# A nanobody interface on a DUF1811 family protein

The target is a DUF1811 family protein from Salibacterium salarium, possibly a single domain of it. The site spans its N-terminus, a helical face and neighboring strands. The binder is a 113-residue nanobody, and both chains are numbered sequentially. All structures and changes in binding are computed, and none is confirmed by measurement.

Target sequence: MKKKYSEMTEHELWEEIAYLNEKSKKAEQLGMVSEFAVYEQKRVMAEAYMLNPDDFMAGQRYSIKQEAGTFFVKYYNGIFAWGFREQSDKLEALPISLLETIRPSSI

Starting nanobody: QVQLVESGGGLVQPGRSLRLSCAASGYISSNSIMAWYRQAPGKQRELVASIFDGAFAFYADSVKGRFTISRDNGKNTVYLQMNSLKPEDTAVYYCNVEDNDYWGQGTQVTVSS

Predicted starting complex, target first:
């Protein structure tokens, strides 16, 4: 049986991410849309377990990787940020690997 | 071996809602993605929505904002809430688990006046 991402070491996660990156690139090249989405979803989860939730702040708004819009974080539970997308009152979870600091203005 | 049983389909008018259920028998790894697919006559089976660990979901562009996938890991059950249904949503809907070769009979969803 495959080891849970939460139980993997950093080295095991890096190997998993590398494997998933190769698989998703191959799926994209072959036009395999469903397979690409699955591999990308797994990659996002494996990457979340490489990050430290303490590097993120509740009560902050973040950009969401690879999509338009932002996400307001109400609280964290493990590697999941719980909050709201723009113009939504639906509480959702996103893995912290999808959050980006909103682009700072130039100084 | 995992068996998957879909239910909840039916005939509905445009703009109405349906909720599909999928019950899995057997072990499903926490690293597995559960997903809904659909296949209309003469078309390829396409991914509609998928979910990892009951929280992280992906949606096809054609259903974003209208469909919601959810998963009950304790019951090995995945759901698809389908709102604002359109005639182009007419298809047989299948659930599946990543790496599973077995597909059930699916559940027919027909959206028509």
């Amino acid at each position: 049986m495959k080891k849970k991402y939460s139980e993997m070491t950093e080295h095991e996660l890096w190997e998993e991410i590398a494997y998933l990156n190769e698989k998703s690139k191959k799926a994209e090249q072959l036009g395999m849309v469903s397979e690409f989405a699955v591999y990308e979803q797994k990659r996002v989860m494996a990457e979340a377990y490489m990050l430290n939730p303490d590097d993120f702040m509740a009560g902050q708004r973040y950009s969401i990787k690879q999509e338009a819009g932002t996400f307001f974080v109400k609280y964290y539970n493990g590697i999941f940020a719980w909050g709201f997308r723009e113009q939504s009152d639906k509480l959702e979870a996103l893995p912290i690997s999808l959050l980006e600091t909103i682009r700072p203005s130039s100084i | 071996q995992v068996q998957l049983v879909e239910s909840g389909g039916g005939l509905v008018q445009p703009g109405r809602s349906l909720r599909l259920s999928c019950a899995a028998s057997g072990y499903i790894s926490s690293n597995s993605i559960m997903a809904w697919y659909r296949q209309a006559p003469g078309k390829q089976r396409e991914l509609v929505a998928s979910i990892f660990d009951g929280a992280f979901a992906f949606y096809a562009d054609s259903v974003k904002g209208r469909f919601t996938i959810s998963r009950d890991n304790g019951k090995n059950t995945v759901y698809l809430q389908m709102n604002s249904l359109k005639p182009e949503d007419t298809a047989v809907y299948y659930c599946n688990v990543e790496d599973n070769d077995y597909w059930g009979q699916g559940t027919q969803v027909t959206v028509s006046s």

Each mutant is built on, and compared with, the best design so far, called the working design. Residues belong to the binder unless assigned to the target.

## CDR1 and CDR2 along the helical face

Modeling suggests that I33Y/F56I loosens binding. In CDR1, I33 packs against target V38, Q41 and K42. In CDR2, F56 touches target Q41, V44, M45, P95 and L98, and its backbone hydrogen-bonds to that glutamine. Isoleucine may cover this largely nonpolar patch poorly, but the mutant has no reliable pose to confirm it.

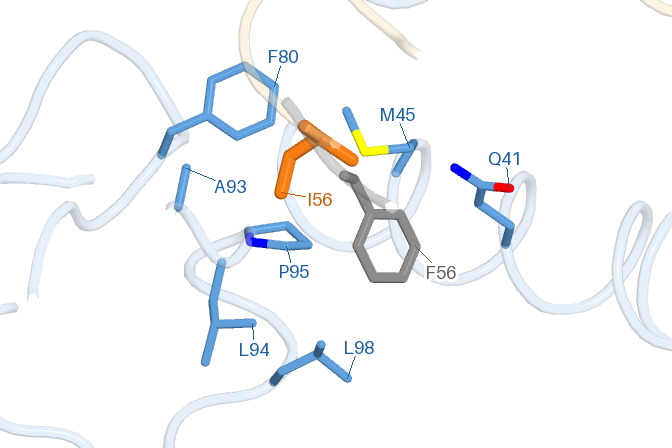
F56I, with the old side chain gray, the new one orange and target residues, including Q41, M45 and P95, blue. Only one of the repeated predictions is pictured each time, with dashes for its possible hydrogen bonds; the description keeps to bonds found in a majority of the models.

S30M/S50F is predicted to bind more loosely than the working design. S30 rests against target K4, and S50 in CDR2 hydrogen-bonds to target Q41. Phenylalanine lacks the hydroxyl and may crowd this spot, although the mutant's placement is uncertain.

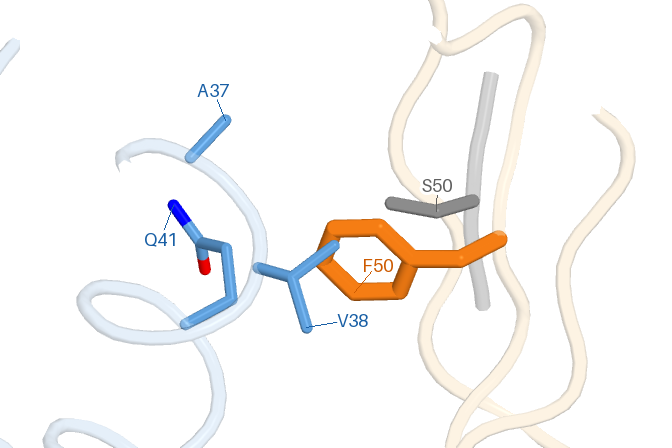
S50F beside target A37, V38 and Q41.

Y27H/S29G, in CDR1, is predicted to be neutral. Y27 lies against target M1 and S29 grazes target K2, while neither replacement keeps a steady contact. The original contacts therefore appear to add little.

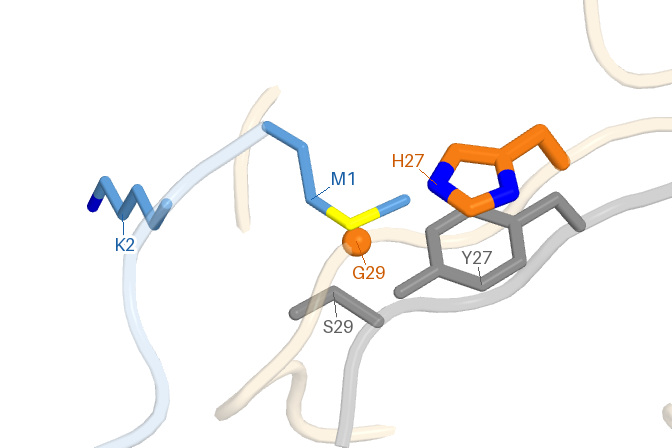
Y27H/S29G near target M1 and K2.

With I33H/I51K, the binder is expected to hold the target less firmly. No dependable pose emerges. Histidine brings polarity next to target V38, while lysine adds charge at a CDR2 position that only brushes target Q41 and may mainly support the nanobody's fold.

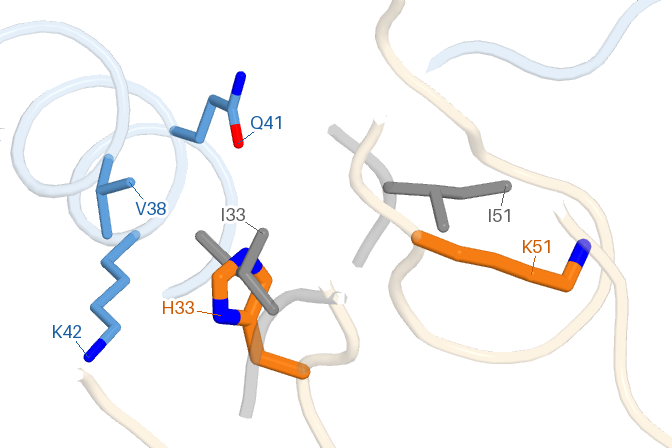
I33H/I51K with target V38, Q41 and K42.

The modeled complex suggests that N31M/F52L weakens binding. N31 hydrogen-bonds to the target backbone at K3 and Y5, and F52 packs against target Y5, Q41 and M45. The mutant, whose pose is unresolved, gives up both an amide and an aromatic ring, and either loss could matter.

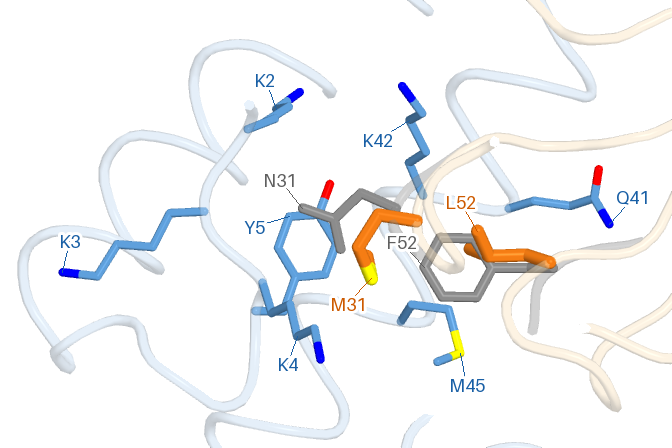
N31M/F52L with target residues including K3, Y5, Q41 and M45.

## CDR3 and the surrounding loop contacts

F58L/E98D is predicted to bind more tightly than the working design. Position 58 in CDR2 moves its contact from target A37 to target Q41. In CDR3, the shorter aspartate stops packing against target K42 but keeps the salt bridge to it and the contact with target V38. These modest shifts do not clearly explain the gain. Both substitutions are carried forward.

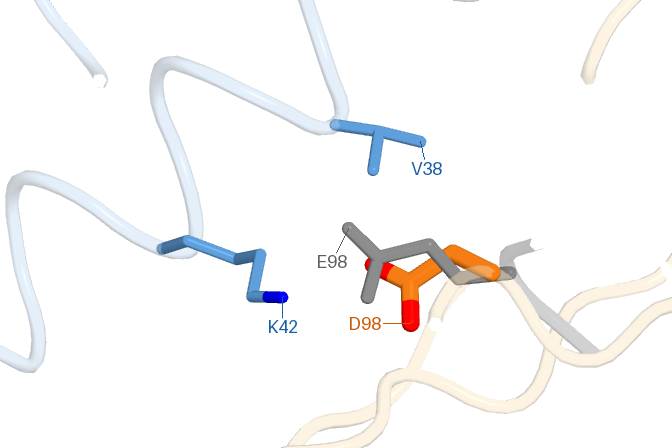
E98D beside target V38 and K42.

I33H/F56L is predicted to be a much worse binder. Histidine again replaces a nonpolar contact with target V38, and leucine offers less surface than phenylalanine to target V44, M45 and P95. Both explanations remain tentative without a reliable pose.

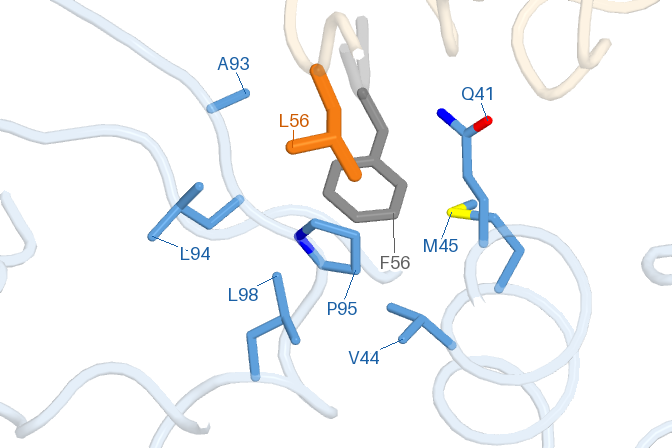
F56L with target residues including V44, M45, P95 and L98.

With S30R/S50R, the binder is expected to hold the target far less firmly. Its position cannot be established. Long cationic side chains replace small serines facing target K4 and Q41, so repulsion at the former and crowding at the latter are plausible.

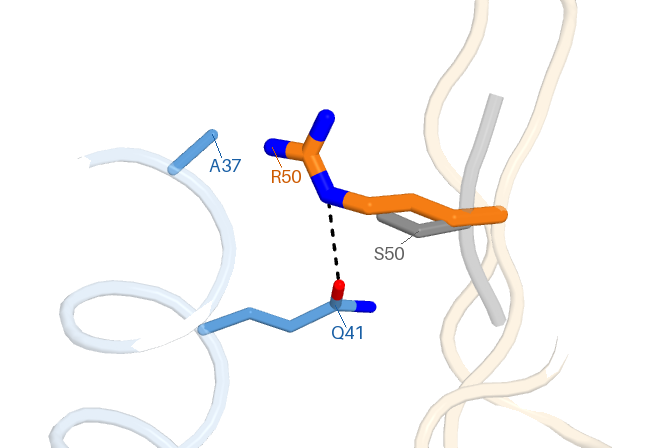
S50R beside target A37 and Q41.

Modeling suggests that A55L/F56D loosens binding. A55 in CDR2 touches target F80, and leucine adds bulk there. Aspartate at 56 would bring a charge to the nonpolar patch around target M45 and P95, a likely cost, though no trustworthy pose shows it.

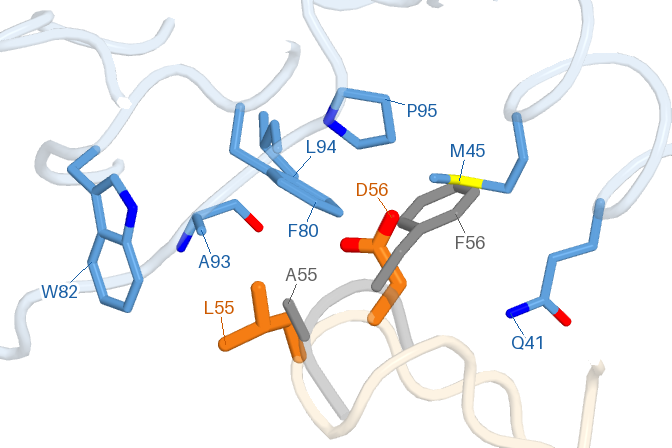
A55L/F56D with target residues including M45, F80, W82 and P95.

Y27S/I51G is expected to bind more loosely than the working design, and its pose is uncertain. Serine removes the ring that meets target M1, but that contact was lost earlier without predicted cost. This points tentatively to glycine, which may destabilize the base of CDR2.

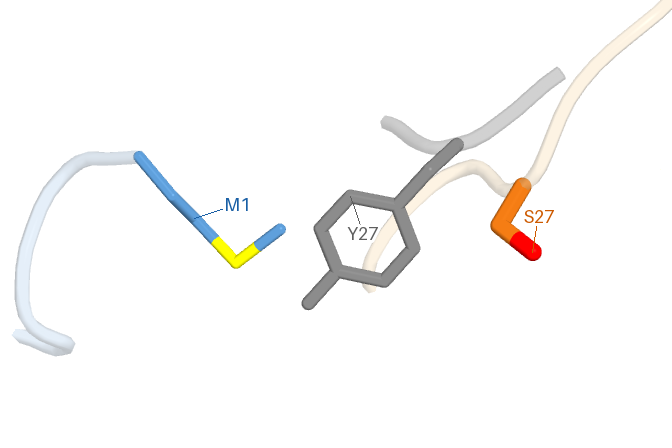
Y27S near target M1, with the mutant laid onto the earlier design's pose.

F56M/D98Y is predicted to be a much worse binder. Flexible methionine replaces the ring on the target's nonpolar patch, and tyrosine cannot form the salt bridge with target K42. The mutant has no settled pose, and the two effects cannot be separated.

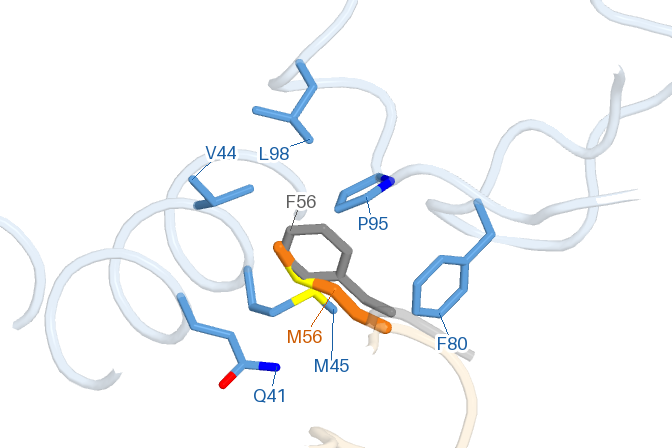
F56M with target residues including V44, M45, F80 and P95.

## The helical face and its flanks

With S30D/I33M, the binder is expected to hold the target about as firmly. D30 only skims target K4, and M33 keeps target V38 and K42 but loses target Q41. New contacts from D53 to target F80 and from L58 to target A37 may compensate. The working design is unchanged.

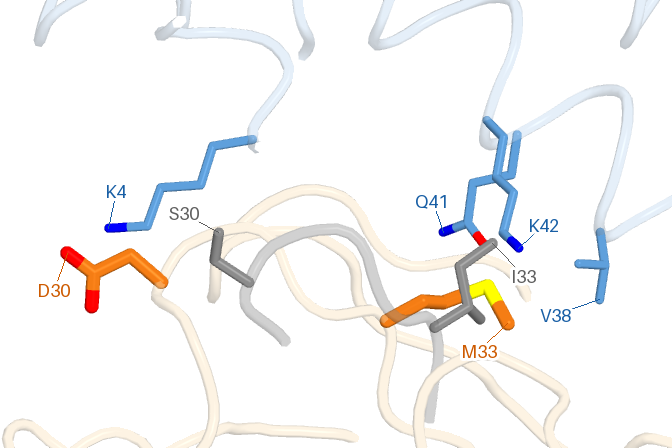
S30D/I33M with target K4, V38, Q41 and K42.

The modeled complex suggests that Y27W/L58Y leaves binding essentially unchanged. W27 has no lasting contact with target M1, and Y58 packs against target A37 instead of Q41, much as the original phenylalanine did. Position 58 apparently accepts either a ring or an aliphatic side chain. Neither substitution is kept.

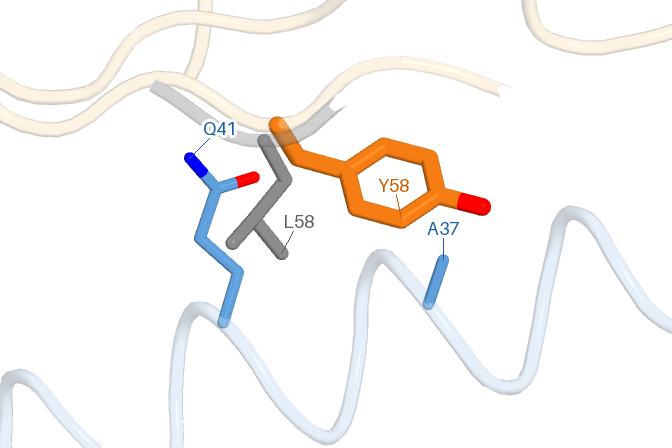
L58Y beside target A37 and Q41.

I51V/F56R is predicted to bind far more loosely than the working design. Valine is a conservative change at a position with little target contact, whereas arginine puts a charge where F56 meets target M45, P95 and L98. Arginine is the likelier cause, although no reliable pose is obtained.

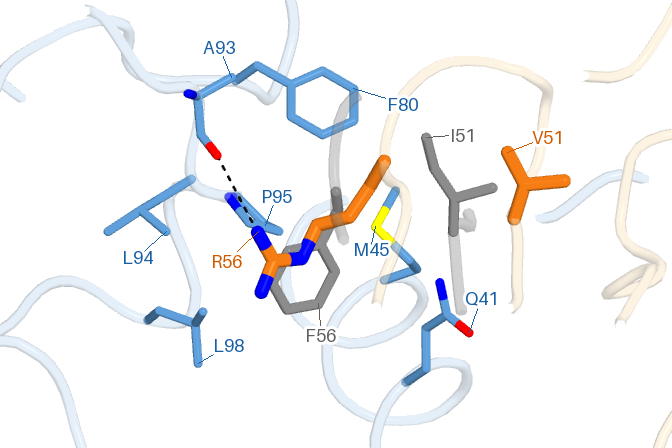
I51V/F56R with target residues including Q41, M45, P95 and L98.

## CDR1, the N-terminus and the strands

S29W/I33F is predicted to be a much better binder. S29 has no steady contact, but W29 reaches target M1. F33 gives up target V38, retains target Q41 and K42, and adds target Y5 and M45. The larger rings plausibly bury more surface, though their separate contributions are unknown. Both enter the working design.

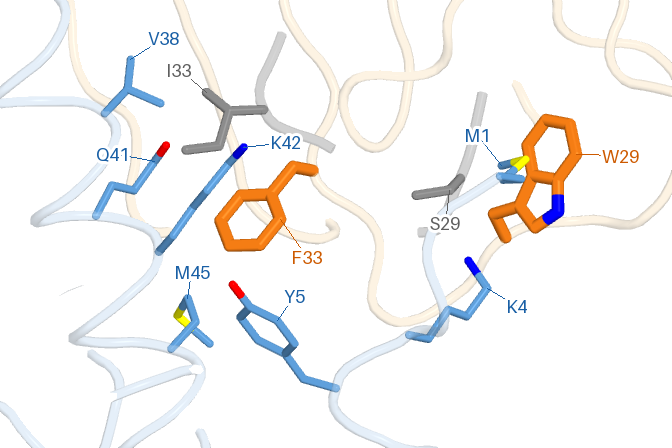
S29W/I33F with target residues including M1, Y5, K42 and M45.

With N31F/F33W, the binder is expected to hold the target just as firmly. N31 now touches target S6 and hydrogen-bonds to target Y49, and F31 does neither. W33 trades target Y5 and M45 for target V38 and a hydrogen bond to target Q41. S30 gains a hydrogen bond to target K4 and D53 meets target M45, perhaps balancing the losses. The mutant is not retained.

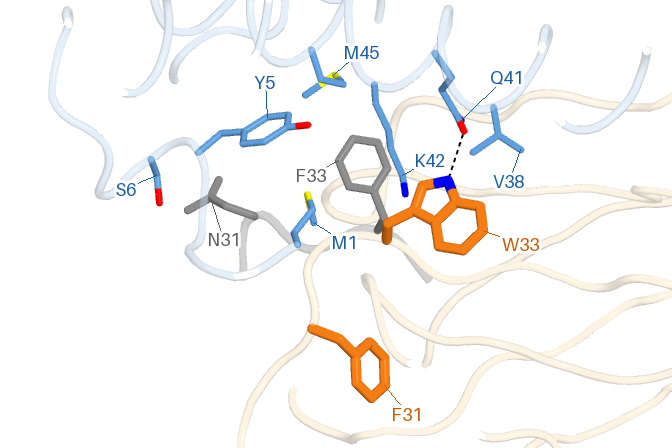
N31F/F33W with target residues including Y5, S6, V38 and Q41.

The modeled complex suggests that N31E/S32T tightens binding. E31 hydrogen-bonds to target S6 in place of Y49, while T32 loses serine's hydrogen bond to target K4 and just grazes target M1. Elsewhere, W29 adds target K3, and D98 bonds to the backbone of target M1 and regains the salt bridge to target K42, which had lapsed. The gain may reflect this broader adjustment, or added negative charge near the target's lysines. Both substitutions are carried forward.

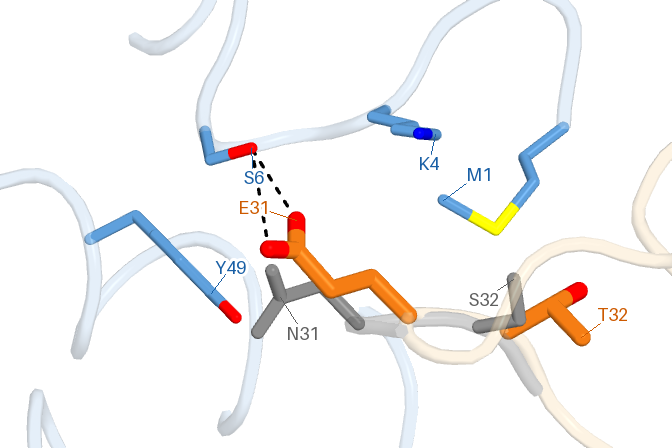
N31E/S32T with target M1, K4, S6 and Y49.

W29I/A55I is indistinguishable from the working design in predicted binding. I29 loses tryptophan's packing along target M1 through K4, and D98 loses its salt bridge and its hydrogen bond to the backbone of target M1. I55 extends from target F80 to W82, which may offset these losses. The working design stands.

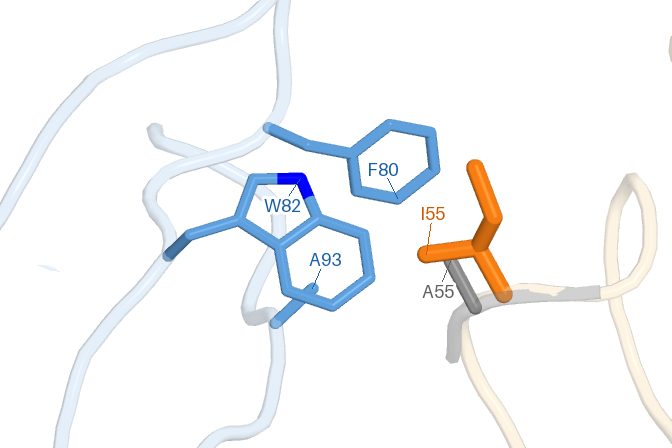
A55I beside target F80, W82 and A93.

## The resulting interface

The best design carries S29W/N31E/S32T/I33F/F58L/E98D. It has a confidently modeled interface and is predicted to bind far better than the starting nanobody.

Final nanobody: QVQLVESGGGLVQPGRSLRLSCAASGYIWSETFMAWYRQAPGKQRELVASIFDGAFALYADSVKGRFTISRDNGKNTVYLQMNSLKPEDTAVYYCNVDDNDYWGQGTQVTVSS

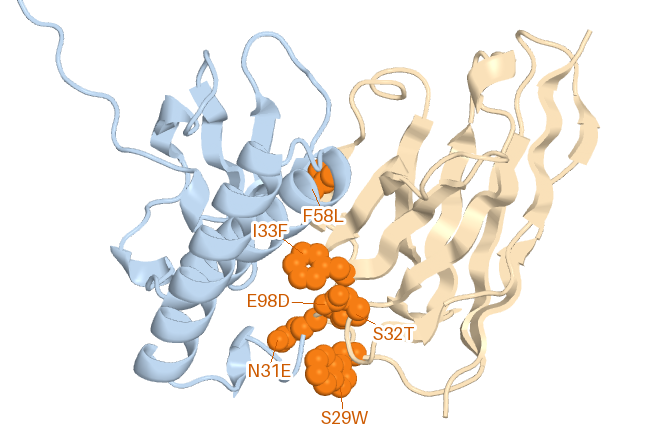
The final complex, with the target pale blue, the binder pale orange and side chains that differ from the start as orange spheres.

The predictions favor aromatic packing around target M45. F33 spans target M1, Y5, Q41, K42 and M45, and F52 covers target M45, Y49 and F80. F56 lies on the nonpolar patch formed by target V44, M45, F80, P95 and L98. Every mutant replacing F56 is predicted to bind worse, although each also carries a second substitution.

Polar contacts frame this packing. The favored design has a small hydroxyl side chain at 50 for target Q41, a carboxylate at 98 for target K42 and a glutamate at 31 for target S6. Framework L47 adds a backbone hydrogen bond to target S34. At the edges, W29 covers the target's N-terminus, L58 meets target A37 and Q41, and position 55 suits alanine or possibly isoleucine against target F80.

With the caveat that all were tested in pairs, the predictions argue against aliphatic or charged residues at 56, bulk at 50, histidine at 33, and glycine or lysine at 51.